Student: The target is a bacterial acylphosphatase: MIAARLLRISGIVQGVWYRASMAEAANRLGVRGWARNRADGTVEALAIGSAAQLDALIEWAQRGPPKARVTDVQVRSVEPPDPLPTDFSVAPDA

The starting binder is: QLFKPGVFVDVDRIGNIVIISVASEDEKDAKEALEKIKEKIEKEKNKEKVIKELEKISLKQMKKYAKEIAKLPKNPNEVQITLTLPQ

Here is the predicted structure of the unmutated complex.
Amino acid sequence: MIAARLLRISGIVQGVWYRASMAEAANRLGVRGWARNRADGTVEALAIGSAAQLDALIEWAQRGPPKARVTDVQVRSVEPPDPLPTDFSVAPDA
Amino acid sequence: QLFKPGVFVDVDRIGNIVIISVASEDEKDAKEALEKIKEKIEKEKNKEKVIKELEKISLKQMKKYAKEIAKLPKNPNEVQITLTLPQ
Repeated sequence: MIAARLLRISGIVQGVWYRASMAEAANRLGVRGWARNRADGTVEALAIGSAAQLDALIEWAQRGPPKARVTDVQVRSVEPPDPLPTDFSVAPDA
Repeated sequence: QLFKPGVFVDVDRIGNIVIISVASEDEKDAKEALEKIKEKIEKEKNKEKVIKELEKISLKQMKKYAKEIAKLPKNPNEVQITLTLPQ
């Protein structure tokens, strides 16, 4: 069963390679989607996969890369996009 | 060309603040690339042009070299500059 979740990550999450690190973690876990910076300093991500894969990525997102200081991860269930992306990538800023 | 192989750039924007990060396994290469970026920004009247060019390079690098870039947060050879752009 494929699900999709929209994440909004707050804290010290820009300037610390968060998006690149998230893409590596997502691809390792088999999660598809994208991550991008927003002008308010947050990172936004669309994550697509099984519930177990998404739970693992969301757990990673709470920590992030070593220099990140994550203060909040908002999660919202959304409809999977059609067509599905083939991998997880860093997208242009919002 | 601004970057040797193995030298990666990222650009983060928070309002009018821009953070440019450069990383490599070779400290000399990261510092050298950052100095070239500083020079290019200092000479450019429209700094936004250079910043957008760097953003395009960063996205291409992330697509092609995802695994190499993911190692960067643990790499001691990262250097940064921070700019405040006019509103």

Tutor: All structures and binding outcomes here are computed predictions, not measurements.

Student: The first round makes R13T and E78W in the binder. Is affinity likely to rise or fall?

Tutor: It is predicted to fall. Binder R13 only grazes the target, but E78 lies against target W17, hydrogen-bonds to it and forms a salt bridge with target K67. Tryptophan cannot keep that charge pair. The variant has no reliable placement, and neither substitution can be blamed alone.

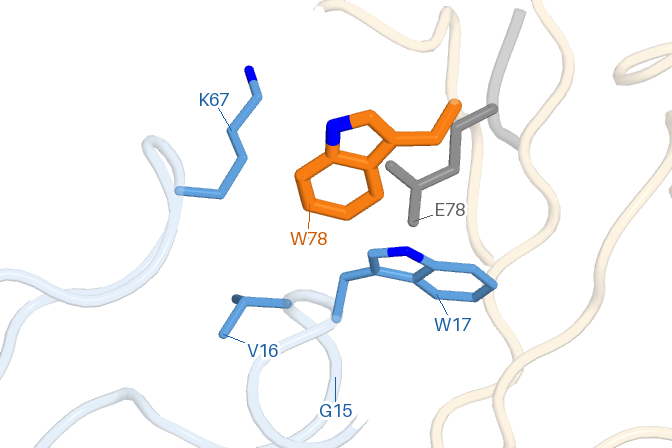
E78W is shown with the old side chain gray, the new one orange and target G15, V16, W17 and K67 blue. Each close-up shows one of several predicted models, with close polar atoms joined by dashes; only those that persist from model to model count as bonds in the text.

Student: Any binding benefit from K74F?

Tutor: None, it is a predicted liability. Binder K74, in helix 3, only brushes target P66. With phenylalanine the binding mode is uncertain, and the contacts don't explain why.

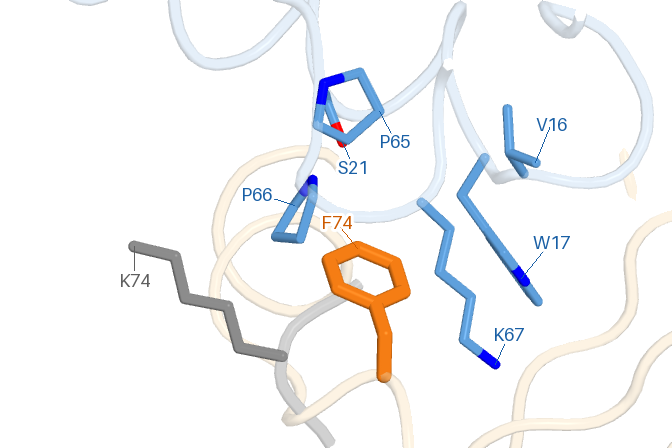
K74F is shown with target W17, P65, P66 and K67.

Student: Would I69L with E78V count as affinity-maturing?

Tutor: No, the pair erodes predicted affinity. Both original residues rest on target W17, and valine cannot make glutamate's polar contacts. No clear complex emerges, and either substitution could be responsible.

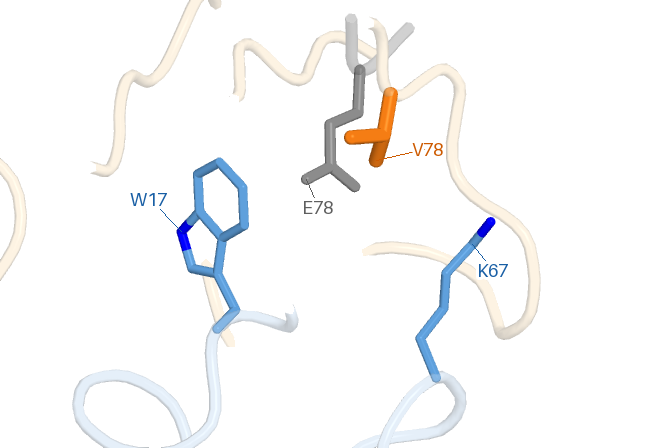
E78V is shown with target W17 and K67.

Student: True or false: A23G would outperform the reference, our best design so far.

Tutor: False, it is expected to underperform. Binder A23, in strand 2, sets its methyl against target W17. The variant's position is unresolved, but glycine removes that methyl and may also loosen the strand.

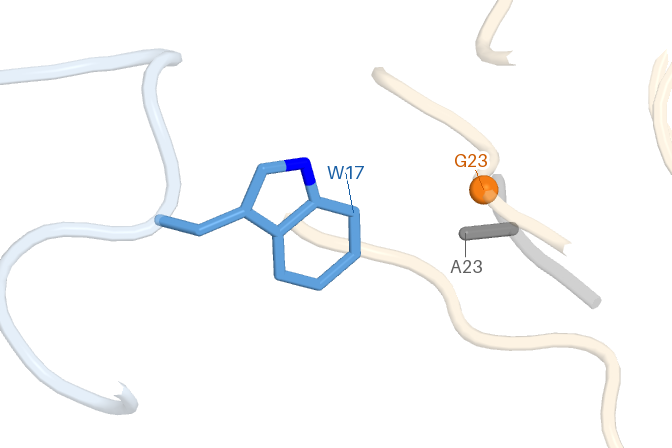
A23G is shown with target W17.

Student: Is binding preserved, improved or reduced following I69E?

Tutor: Reduced, in the prediction. Binder I69 gives target W17 a nonpolar neighbour. Glutamate yields no dependable complex, perhaps because burying a charge beside that ring is costly.

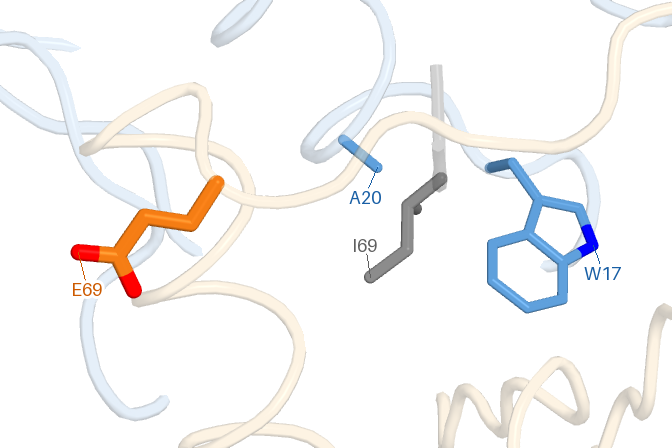
I69E, laid onto the earlier design's pose, is shown with target W17 and A20.

Student: Is I14T likely to gain or lose affinity?

Tutor: It is predicted to lose affinity. Binder I14, in strand 1, nestles against target Q14 and G41. Smaller, more polar threonine probably covers that patch less well, though its own contacts are uncertain.

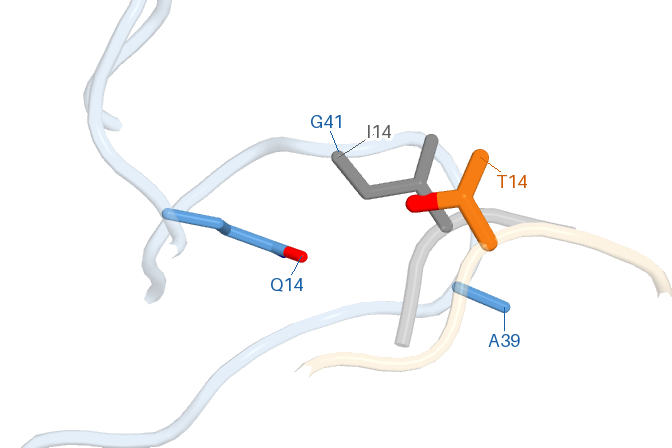
I14T is shown with target Q14, A39 and G41.

Student: Does E78M bring any benefit?

Tutor: No, it is a computed liability, and the starting design remains the reference. The variant cannot be placed reliably. Methionine could still lie against target W17, so the loss suggests that the carboxylate's bonds to target W17 and K67 are what matter.

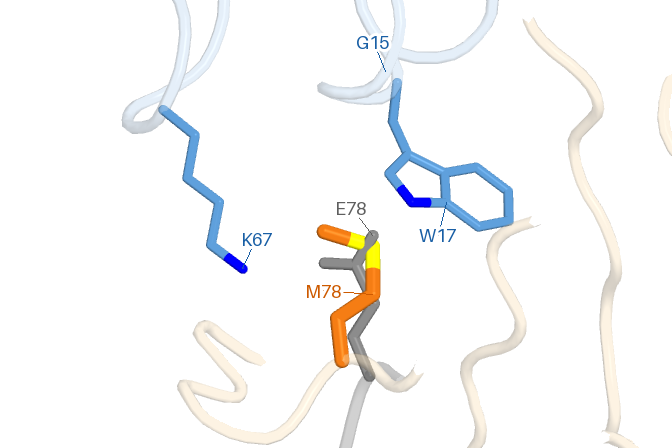
E78M, laid onto the earlier design's pose, is shown with target G15, W17 and K67.

Student: Would A66P with P73V mature affinity?

Tutor: Yes, predicted affinity rises greatly, and this becomes the reference. In binder helix 3, P73 sits against target P65, whereas V73 meets target W17. A66 has no steady contact, and the new proline just grazes target E24. Binder E78 stops packing against W17 but keeps its polar bonds. Valine may enclose the ring better, or moving the proline may reshape the helix. The two effects cannot be separated.

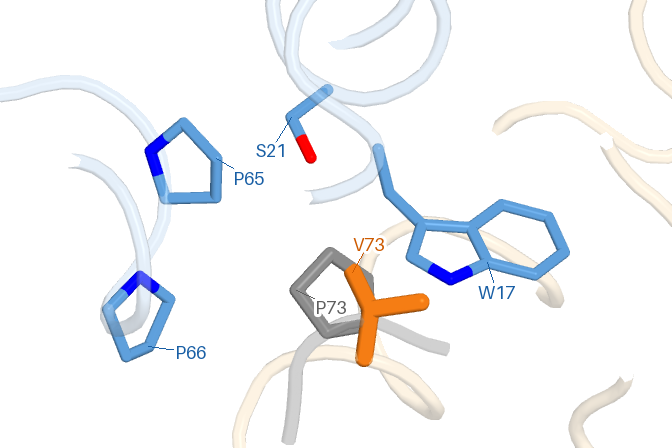
P73V is shown with target W17, S21, P65 and P66.

Student: True or false: adding V22M and Q80F would beat this new reference.

Tutor: False, predicted binding is far worse. Binder V22 hardly reaches target W17, while Q80, in strand 3, hydrogen-bonds to the backbone of target G15. A phenylalanine side chain cannot make that bond, but with both substitutions together and no trustworthy structure, the cause stays open.

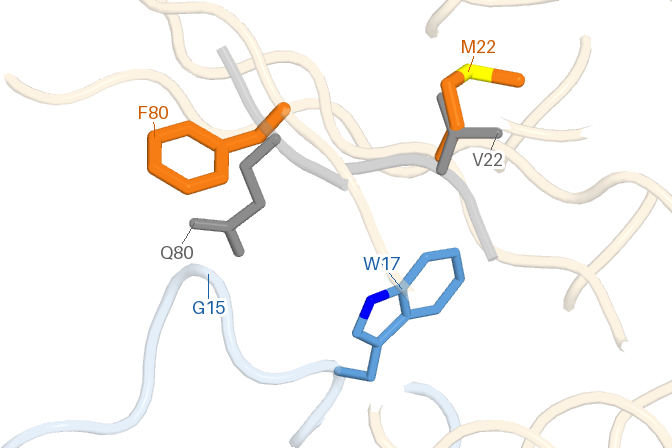
Q80F and V22M are shown with target G15 and W17.

Student: Do D10I and K74Y preserve, improve or reduce binding?

Tutor: They sharply reduce predicted binding. In the reference, binder D10 touches target W17 and forms a salt bridge with target R19, while binder K74 leans on target P66. The new arrangement is unclear. Losing the charge pair plausibly hurts, though tyrosine may contribute.

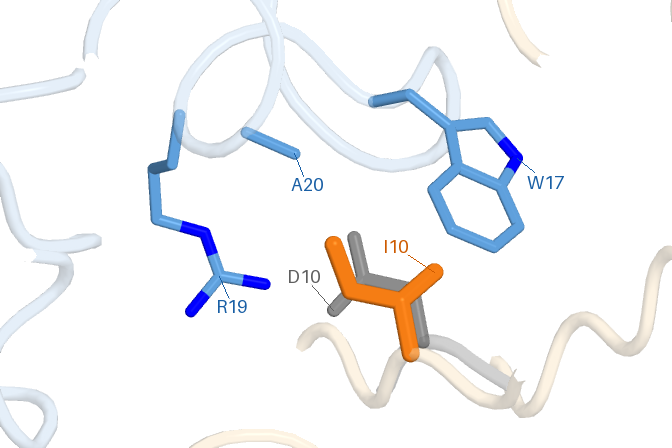
D10I is shown with target W17, R19 and A20.

Student: Should S21N gain or lose affinity?

Tutor: It is expected to lose a great deal. Binder S21, in strand 2, lies against target W17. Asparagine keeps that contact and hydrogen-bonds to the backbone of target G15, while binder Q80 loses its bond there. Although binder D12 gains contact with that glycine, the larger side chain seems to disturb a snug site.

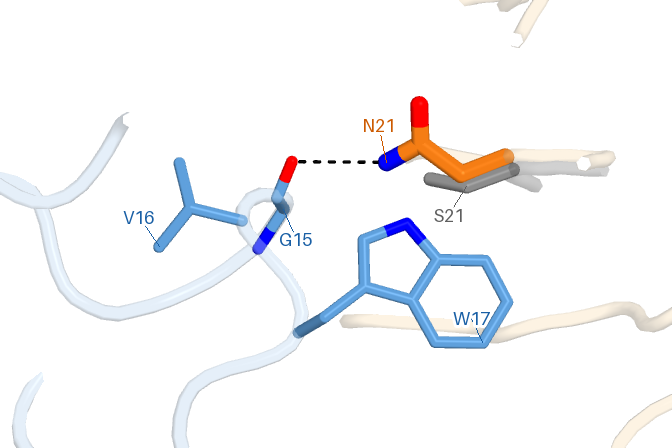
S21N is shown with target G15, V16 and W17.

Student: Any benefit from D10Q?

Tutor: None, it is a large predicted liability. Glutamine still touches target W17 and adds a hydrogen bond to its backbone, and binder D12 gains contact with target G15. But the salt bridge from position 10 to target R19 is gone, which suggests that the charge is worth more than those gains.

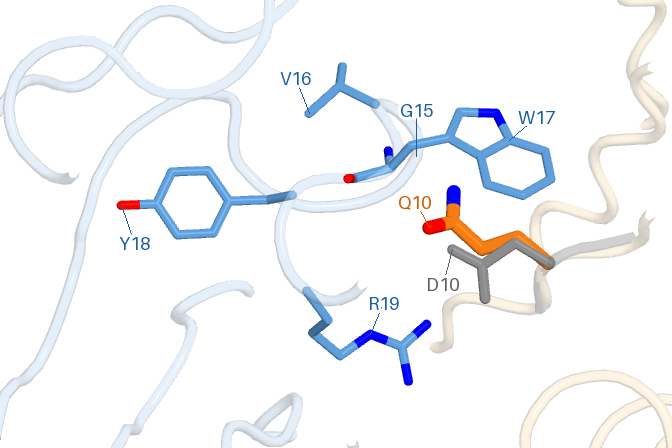
D10Q is shown with target G15, W17 and R19.

Student: Would E78D be affinity-maturing?

Tutor: Yes, it raises modelled affinity and is carried forward. Aspartate in this binder loop keeps both the hydrogen bond to target W17 and the salt bridge with target K67. Binder P76 now meets K67 too, and binder D12 meets target G15. The shorter acid may draw the loop closer while keeping the chemistry that methionine, valine and tryptophan lack.

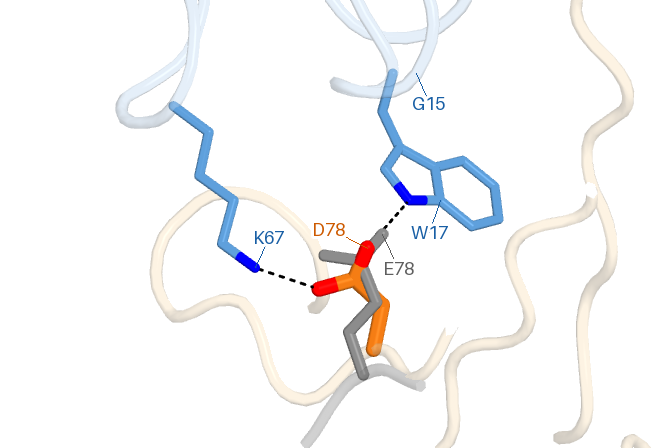
E78D is shown with target G15, W17 and K67.

Student: True or false: K74F, on this background, would outperform the reference.

Tutor: False, it is again predicted to underperform. Lysine only skims target P66 here, and phenylalanine settles against it, so the contacts don't explain the loss. More contact need not mean a better design.

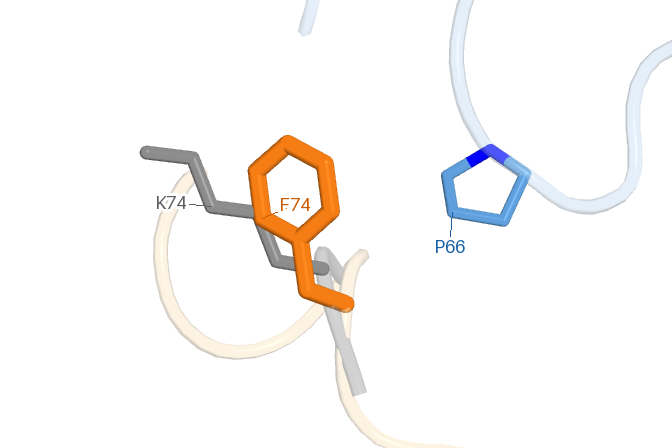
K74F is shown with target P66.

Student: Is binding preserved, improved or reduced following A23L?

Tutor: Predicted binding improves, and leucine joins the reference. Like alanine it touches target W17, and binder M62 now reaches that residue as well. With glycine worse than alanine and leucine better, nonpolar bulk here probably fills spare room beside the ring.

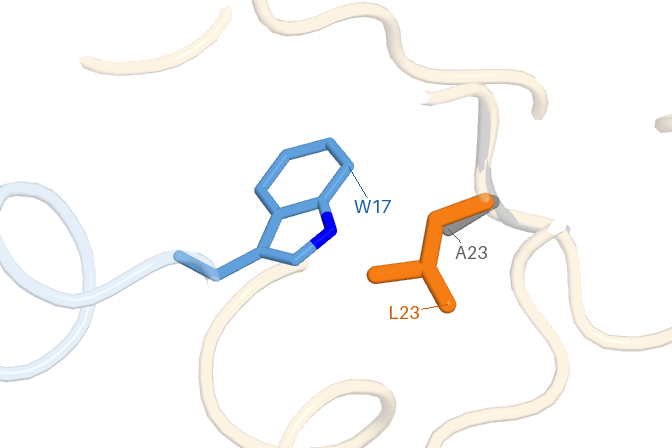
A23L is shown with target W17.

Student: Is S21I likely to gain or lose affinity?

Tutor: It is predicted to lose heavily. Isoleucine keeps serine's contact with target W17 and adds target G15, while binder L59, M62 and I69 gain contacts with target A91, R19 and A20, respectively. However, binder V11 loses its backbone hydrogen bond to target R19, binder D12 its salt bridge with R19, and binder I14 its contact with target Q14. As with asparagine, extra bulk appears to displace neighbouring polar bonds.

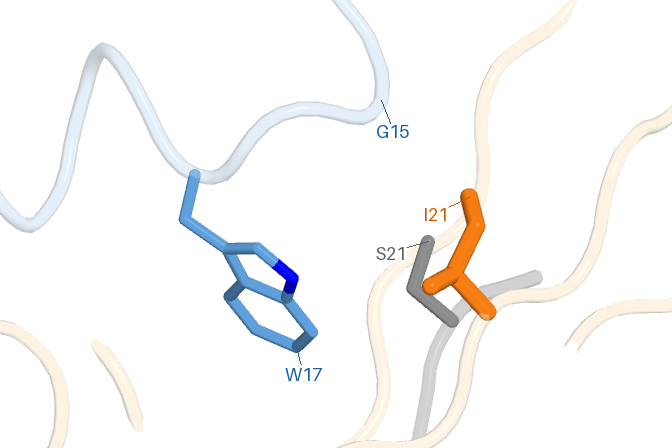
S21I is shown with target G15 and W17.

Student: Which design is best overall?

Tutor: The one carrying A23L, A66P, P73V and E78D. It is predicted to bind far better than the start, with a confidently modelled interface: QLFKPGVFVDVDRIGNIVIISVLSEDEKDAKEALEKIKEKIEKEKNKEKVIKELEKISLKQMKKYPKEIAKLVKNPNDVQITLTLPQ

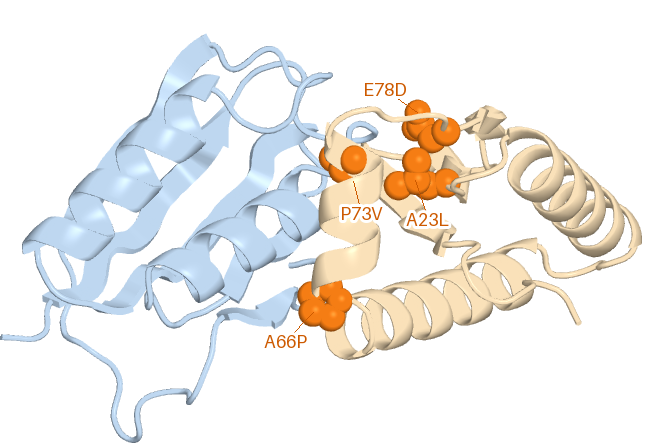
The final complex is shown with the target pale blue, the binder pale orange and the side chains that differ from the start as orange spheres.

Student: What does this target want from a binder?

Tutor: The predictions favor a close, largely nonpolar pocket around target W17, lined by binder F8, L23, M62, I69 and V73. Leucine suits position 23 and isoleucine suits 69, while V73 is supported only together with proline at 66. Position 21 does best as a small serine.

Around that pocket they favor acids facing the target's positive charges: binder D10 and D12 at target R19, and binder D78 at target K67. Binder Q80 bonds to the backbone of target G15, and binder I14 covers target Q14 and G41. Binder F8, D12 and M62 are never varied, so their roles rest on modelled contacts alone.

On the binder, the predictions argue against removing the acid at 10 or 78, enlarging 21, or placing glycine at 23, glutamate at 69, threonine at 14 or phenylalanine at 74.